Engineer: The surface this nanobody covers on dihydroneopterin aldolase is a patch of helices and adjoining loops.
The target sequence is MADDKIILTGMLFYGHHGVTDEEQRLGQRFLVDVELETDTRAAGQRDDITQAVNYAAVYLSTKEVVEGESRRLIEAVAEGIASRILEEQPVRGARVRVTKPSPPIPGAVLSGAAVEIYRRGEVVGKPQKETLDGEKTTAV
The starting binder is QLQLVESGGGLVQAGGSMRLSCAASGTIFFYYMGWHRQAPGKQRELVAKIRQRRPTYDDSVKGRFTISRDNTKNTVYLQMNSLKVEDTAVYYCAARSIYNPDLEYWGQGTQVTVSS

Folding the sequences together gives this model.
């Protein structure tokens, strides 16, 4: 299988995730990086957008999770992003990194605190009967 | 500027099925797509919407209606099964730009009439 990836790097958002009242009330910036495992040959060889991963849709889904409902853990934010992407994009897997560039750790000097997860996508061609039951969310 | 044209409406008996189509004048790849309906004397309401693959349905149609899209044909479909008299309405196709969510385009609508 090809090791091709689609990569969105350095997506910066403002969100209210965290365990402290200050994080939840005041918010902070979150940095998100995404790598999607997919075979890019068909889209590239044909210059055919219908065969491509839709970067704009991936960005919007990520934005909605990070700017949406507050979560206590960046692990939960990362899970929500991965789930949204895998439900929308026909990719083999998604790697998601969520970083607090300025984590509220008293006295700490560092460049950020982050989680990185990998989630495998559904097998291509599987029946989509679950779509008849409405939207599927992973944010809670 | 995207133009949307609905087709497939008409008269159907309760319990029957009908499939609506929405043909777009250009690529729908950069749009979220949806179907709305407006019954006589009522406000227009969302029936179903679909992003790239994930549909969302109004509770009144869950399990009976299915939205799908074909980006290579620039067409969106609404399969309506187990139709009820309450489903009688003008059905409108809508597109909302991913790049600029303030940009929305609407079709002219197609009448669906469900007779008892």
């Amino acid at each position: 299988m090809a090791d091709d990836k689609i990569i969105l790097t350095g997506m910066l958002f403002y969100g209210h995730h965290g365990v402290t009242d200050e994080e939840q009330r005041l918010g902070q910036r979150f940095l998100v990086d995404v790598e999607l495992e997919t075979d890019t040959r068909a889209a590239g060889q044909r210059d055919d957008i219908t065969q491509a991963v839709n970067y704009a849709a991936v960005y919007l889904s990520t934005k909605e999770v990070v700017e949406g409902e507050s979560r206590r853990l960046i692990e939960a934010v990362a899970e929500g992003i991965a789930s949204r992407i895998l439900e929308e994009q026909p990719v083999r897997g998604a790697r998601v990194r969520v970083t607090k560039p300025s984590p509220p750790i008293p006295g700490a000097v560092l460049s950020g605190a982050a989680v990185e997860i990998y989630r495998r996508g559904e097998v291509v061609g599987k029946p989509q009967k679950e779509t008849l039951d409405g939207e599927k969310t992973t944010a809670v | 500027q995207l133009q949307l044209v609905e087709s497939g409406g008409g008269l159907v008996q309760a319990g029957g099925s009908m499939r609506l189509s929405c043909a777009a004048s250009g690529t729908i790849f950069f749009y979220y797509m949806g179907w709305h309906r407006q019954a006589p004397g009522k406000q227009r309401e969302l029936v179903a919407k679909i992003r790239q693959r994930r549909p969302t349905y109004d509770d009144s149609v869950k399990g009976r209606f299915t939205i799908s899209r074909d980006n290579t044909k620039n067409t969106v479909y609404l399969q309506m099964n187990s139709l009820k008299v309450e489903d009688t309405a003008v059905y409108y196709c809508a597109a909302r730009s991913i790049y600029n969510p303030d940009l929305e385009y609407w079709g002219q609508g197609t009448q669906v009439t469900v007779s008892s």

Analyst: Every structure and binding effect here is a model's prediction, with no assay behind it. Numbering is sequential along each chain, not an antibody scheme.

Engineer: Take T27I and F29T in CDR1. T27 grazes target I49, while F29 rests against I49, T50 and N54, with a backbone hydrogen bond to N54. Is this candidate a predicted upgrade or downgrade?

Analyst: A downgrade, with no reliable pose. Threonine may be too small to replace the ring, though either substitution could be responsible.

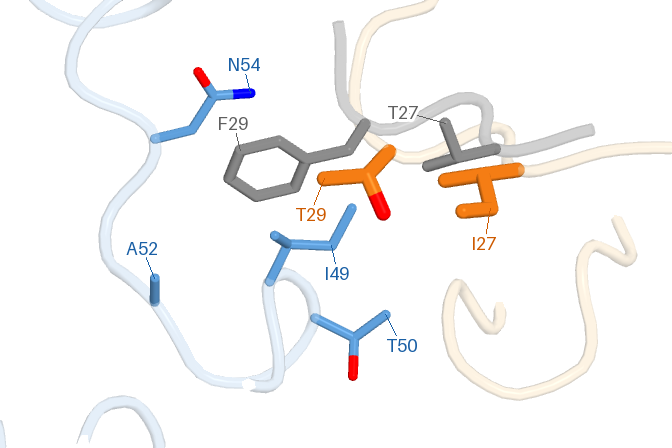
F29T and T27I, old side chains gray and new ones orange, beside target I49, T50 and N54 in blue. Throughout, dashed lines are the polar contacts of just the one model drawn; some don't hold up in repeat predictions, and the text doesn't count them.

Engineer: R54 in CDR2 forms a salt bridge with target E87, and I98 in CDR3 contacts target A56 and A57. Do R54S and I98W leave affinity intact?

Analyst: No, predicted affinity drops, and the binder's placement is uncertain. Lost charge or a crowding tryptophan could explain it.

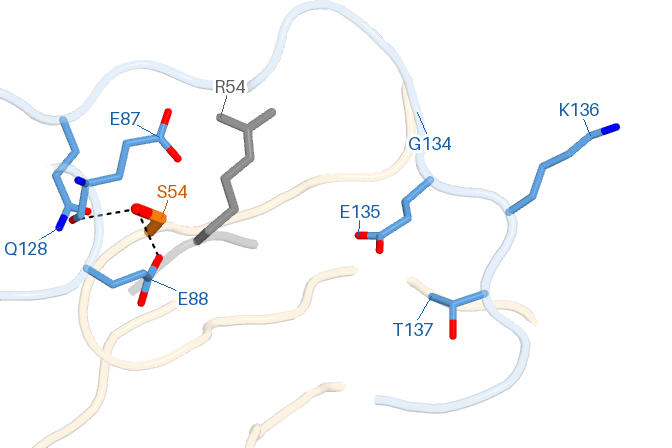
R54S near target E87 and E88.

Engineer: In CDR2, Q52 hydrogen-bonds to target N54 and E88 and touches A57; P55 has no steady partner. With Q52G and P55A, is binding less or more avid?

Analyst: More avid, by prediction, so this becomes the baseline. G52 and A55 only brush the target, but the pose shifts: binder R53 gains hydrogen bonds to the backbone of target L86 and E88, and binder K49 pairs with target E135. Glycine may let the loop settle closer.

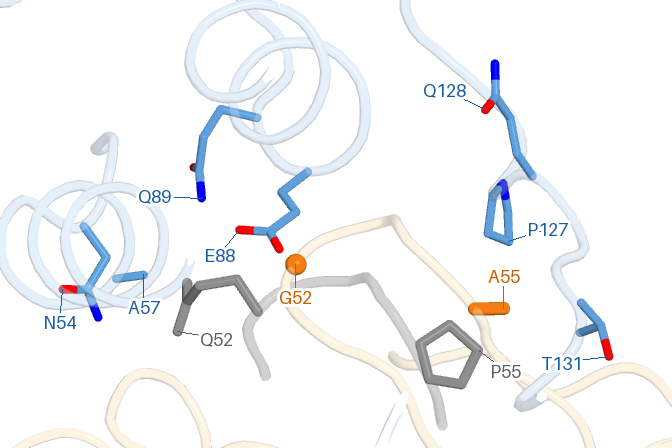
Q52G and P55A with target N54, A57 and E88.

Engineer: A55 skims target E130, and R96 in CDR3 hydrogen-bonds to the backbone of target V140. How would binding shift with A55P and R96V?

Analyst: No real shift is expected, so the baseline stays. P55 grazes target Q128, and V96 lies against target A139 and V140. Tolerance of proline hints that G52 drives the earlier gain.

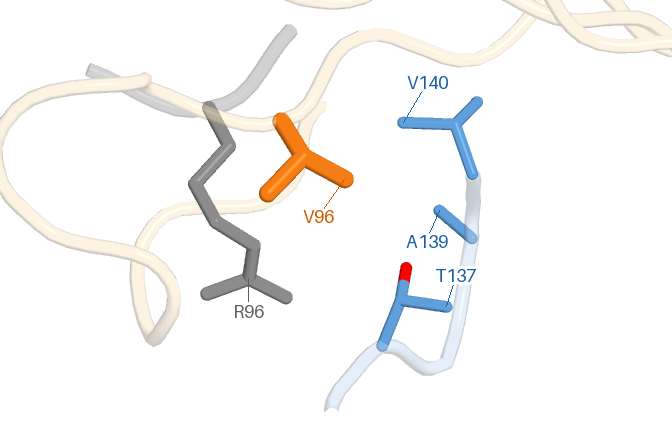
R96V beside target A139 and V140.

Engineer: I50Y and D58S change CDR2 residues lacking steady target contact. Would this candidate be preferred?

Analyst: No, the baseline is predicted to bind better. Neither new residue engages the target. Binder R51 gains contact with target E88 and binder R96 loses its hydrogen bond, but the contacts offer no clear cause.

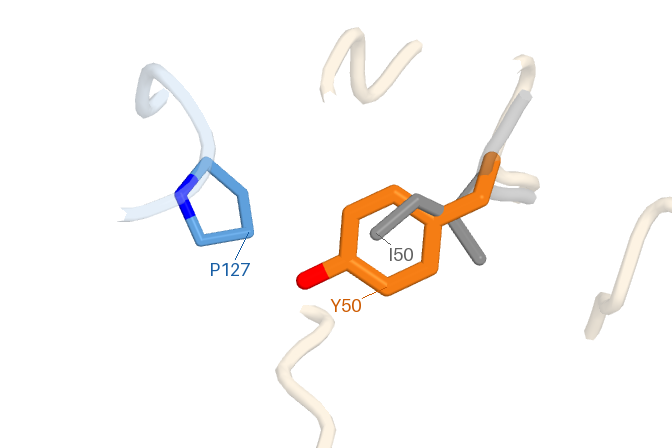
I50Y with target P127.

Engineer: In CDR2, R53 hydrogen-bonds along the target backbone from L86 to Q89. R54 pairs with target E88 and E135 but sits near the target's positive R84. Do R53I and R54K make a weaker binder?

Analyst: A stronger one, in the model, and both carry forward. I53 keeps the backbone bond to target E88 and lies along E88, Q89 and P90, while K54 forms a salt bridge with target E87. Less repulsion from R84 may contribute.

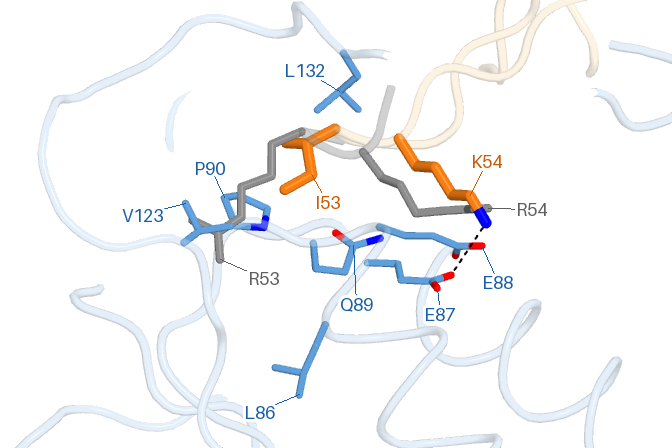
R53I and R54K beside target E87, E88, Q89 and P90.

Engineer: K54V replaces that partner of target E87, and A94G trims a CDR3 residue touching target V140. Upgrade or downgrade?

Analyst: A large predicted downgrade, without a dependable pose. Valine cannot form the salt bridge, and glycine may loosen the base of CDR3.

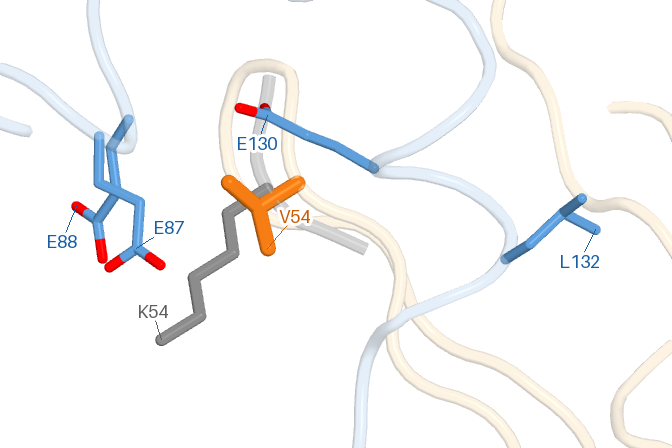
K54V near target E87 and E88.

Engineer: In CDR2, K49 contacts target V140, and A55 brushes target D133 and G134. Does affinity survive K49Y and A55Y?

Analyst: Yes, computed affinity is about unchanged, and the baseline stays. Y49 has no steady partner, and Y55 grazes target K129 and E130. In the shifted pose, salt bridges from binder R51 and R96 to target E88 and E64, respectively, may offset lost packing.

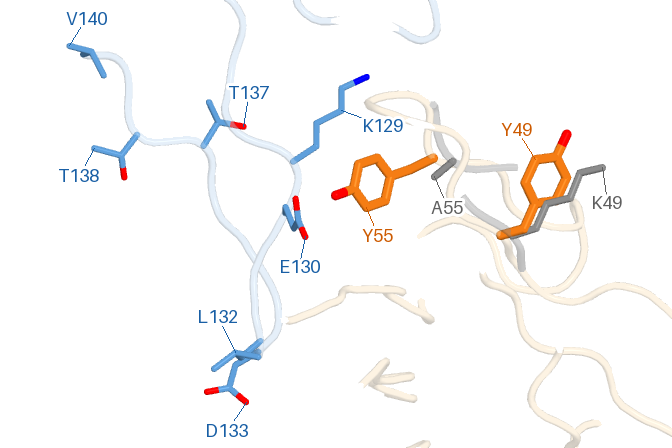
K49Y and A55Y with target K129, E130 and V140.

Engineer: Now pair K49Y with Y32V in CDR1. Both old residues touch target V140, and Y32 also covers target A57 and L60. Less or more avid?

Analyst: Less avid, as modelled. Neither new residue holds a contact, the pose moves, and binder I98 leaves target A56. Since K49Y is tolerated in the previous pairing, losing the Y32 ring is the likelier cause.

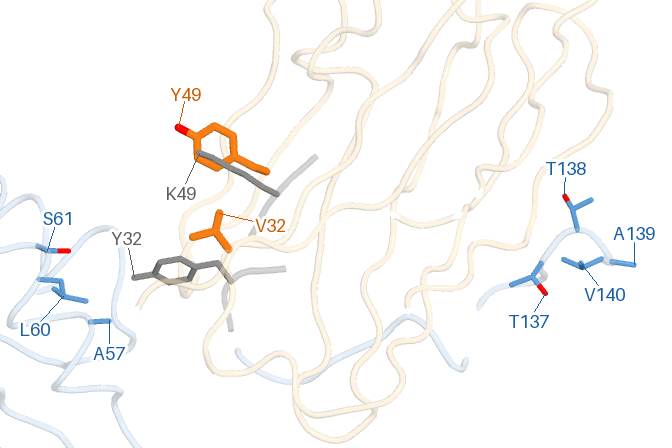
K49Y and Y32V with target A57, L60 and V140.

Engineer: R51 in CDR2 forms a salt bridge with target E64 and leans on E88, near R84. D102 in CDR3 has no steady contact. How would R51T with D102N shift binding?

Analyst: It is expected to weaken sharply, and no trustworthy pose emerges. The lost salt bridge is a plausible reason.

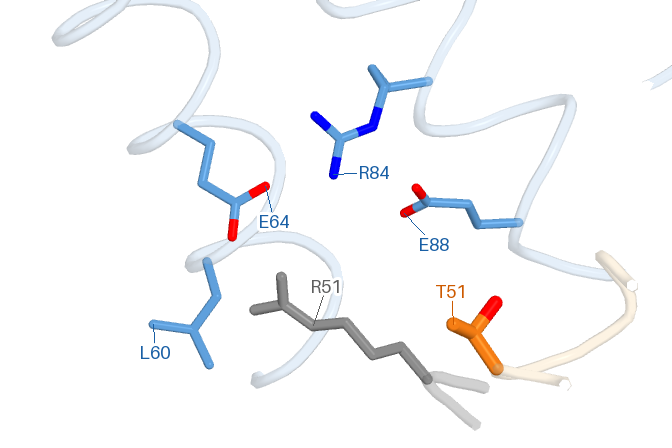
R51T among target E64, R84 and E88.

Engineer: Binder I50 still lacks a partner, and G52 just reaches target E88. Would I50M with G52I be preferred?

Analyst: No, the baseline's predicted binding is far better. This candidate finds no convincing pose; perhaps branched isoleucine cannot fit the space or backbone shape that glycine allows.

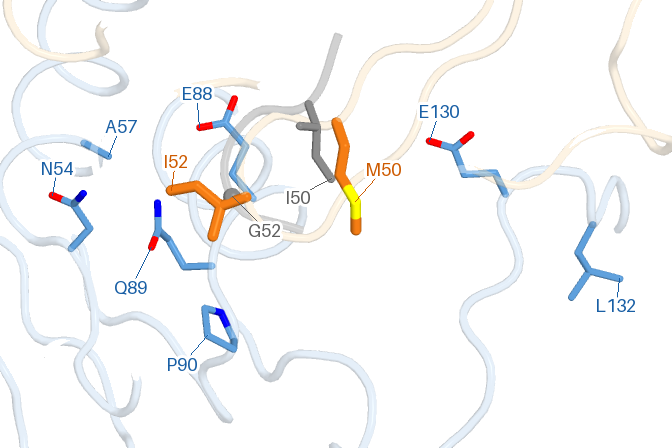
G52I and I50M with target N54, A57 and E88.

Engineer: K49V and R51L remove two positive side chains, one touching target V140, the other paired with target E64. Is this a weaker binder?

Analyst: Yes, far weaker by prediction, with its placement unresolved. Leucine offers bulk without charge, which again suggests that the E64 pairing matters.

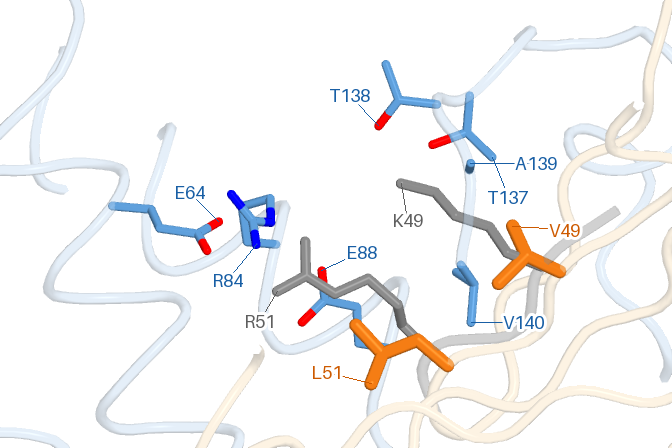
K49V and R51L with target E64, E88 and V140.

Engineer: I53 lies along target E88 to P90, and I98 against target A56 and A57. Are I53R and I98L an upgrade or a downgrade?

Analyst: Neither; a predicted sideways move, so they are not kept. R53 regains hydrogen bonds to the target backbone but misses P90, and L98 covers the same alanines. Position 53 seems able to trade packing for polar contacts.

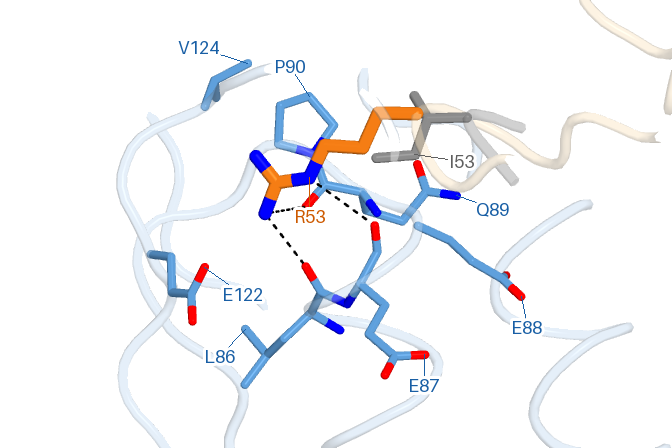
I53R beside target L86, E87, E88 and Q89.

Engineer: I53K and K54W change the neighbors spanning target E87 to P90, including the salt bridge to E87. Is affinity left intact?

Analyst: No, computed affinity falls steeply, and the pose is unreliable. Tryptophan is bulky and uncharged, so it probably suits these glutamates poorly, though I53K may contribute.

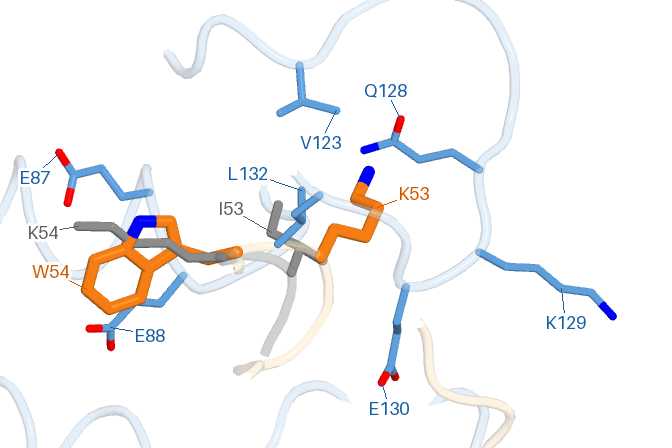
I53K and K54W, laid onto the earlier design's pose, near target E87 and E88.

Engineer: In CDR3, Y99 rests on target A56, while P101 has no lasting contact. Is binding less or more avid with Y99L and P101V?

Analyst: More avid, the model predicts, making this the baseline. L99 only skims A56, but V101 reaches target L60. As the pose shifts, binder F30 meets A56 and binder I98 adds L60. Fuller nonpolar coverage of this helix probably helps.

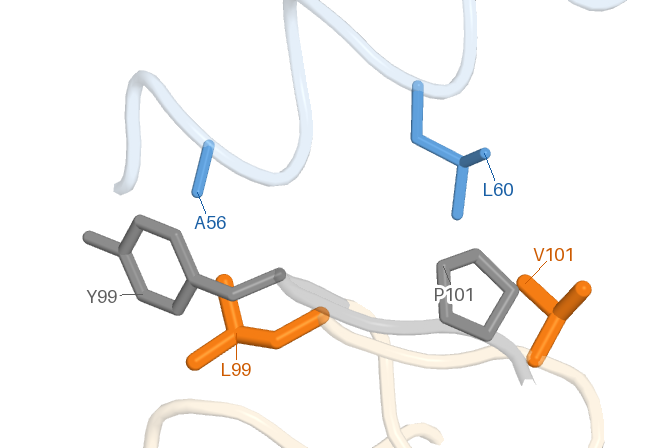
Y99L and P101V beside target A56 and L60.

Engineer: R51 still pairs with target E64, and I53 still lines target E88 to P90. How would binding shift with R51S and I53R?

Analyst: It is predicted to weaken. S51 touches E88 but loses the salt bridge, and binder N71 leaves target T50. The hydrogen bonds from R53 to the target backbone apparently cannot compensate.

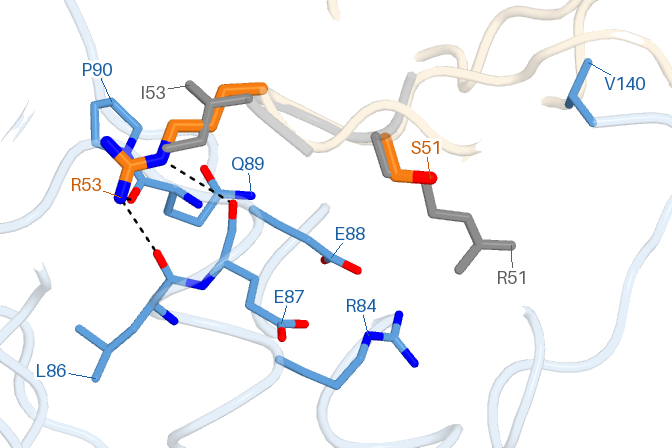
I53R and R51S with target R84, E87, E88 and Q89.

Engineer: From those same starting contacts, would R51W with I53L be preferred?

Analyst: No, the baseline is expected to bind far better. L53 keeps isoleucine's contacts, while W51 lies against target A57 and E88 without the E64 bridge. The pose moves, and binder F30 and V101 lose target A56 and L60. Tryptophan looks the likelier culprit.

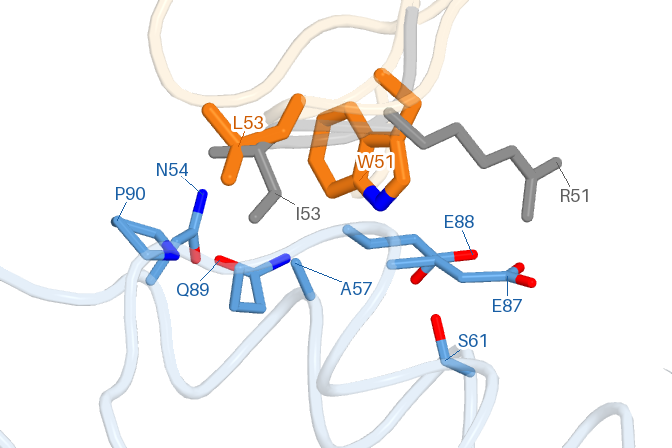
I53L and R51W with target A57, E88 and P90.

Engineer: Y57 in CDR2 has no steady partner, and V101 touches target L60. Do Y57L and V101M make a weaker binder?

Analyst: Not weaker, just about equivalent in prediction, so the baseline stands. L57 remains unengaged, M101 still covers L60, and binder R96 picks up target V140. Either nonpolar side chain seems adequate at 101.

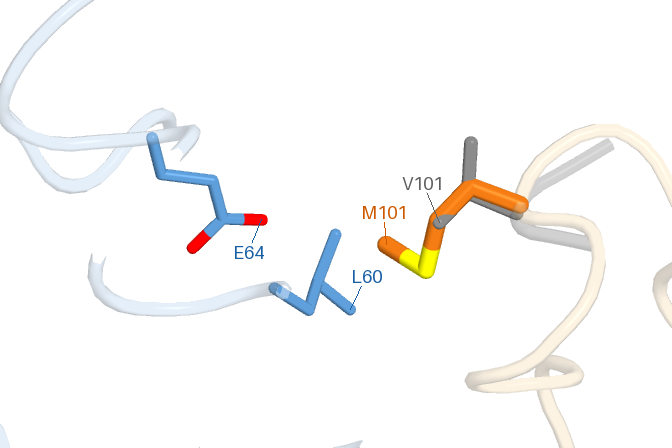
V101M beside target L60 and E64.

Engineer: Which design is best overall?

Analyst: The one carrying Q52G, R53I, R54K, P55A, Y99L and P101V. It is predicted to bind far better than the start, with a confidently modelled interface.
Its sequence is QLQLVESGGGLVQAGGSMRLSCAASGTIFFYYMGWHRQAPGKQRELVAKIRGIKATYDDSVKGRFTISRDNTKNTVYLQMNSLKVEDTAVYYCAARSILNVDLEYWGQGTQVTVSS

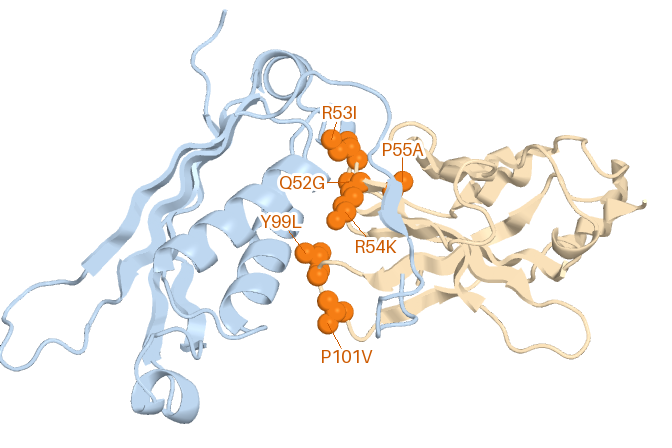
The whole final complex, target pale blue and binder pale orange, with side chains that differ from the start as orange spheres.

Engineer: What does this target want from a binder?

Analyst: The predictions favor positive CDR2 side chains facing its glutamates: binder R51 for target E64, and binder K54 for target E87. Between them, they favor glycine at 52 and a backbone bond from 53 to target E88, with isoleucine or arginine both workable. The rest is mostly packing: binder F29, F30 and N71 around target I49 and T50, and the aromatic or aliphatic Y32, I98 and V101 over the target helix bearing A56, A57 and L60.

They disfavor uncharged residues at binder positions 51 and 54, bulk at 52, and small replacements for the rings at 29 and 32. Because the substitutions come in pairs, each single-position preference remains an inference.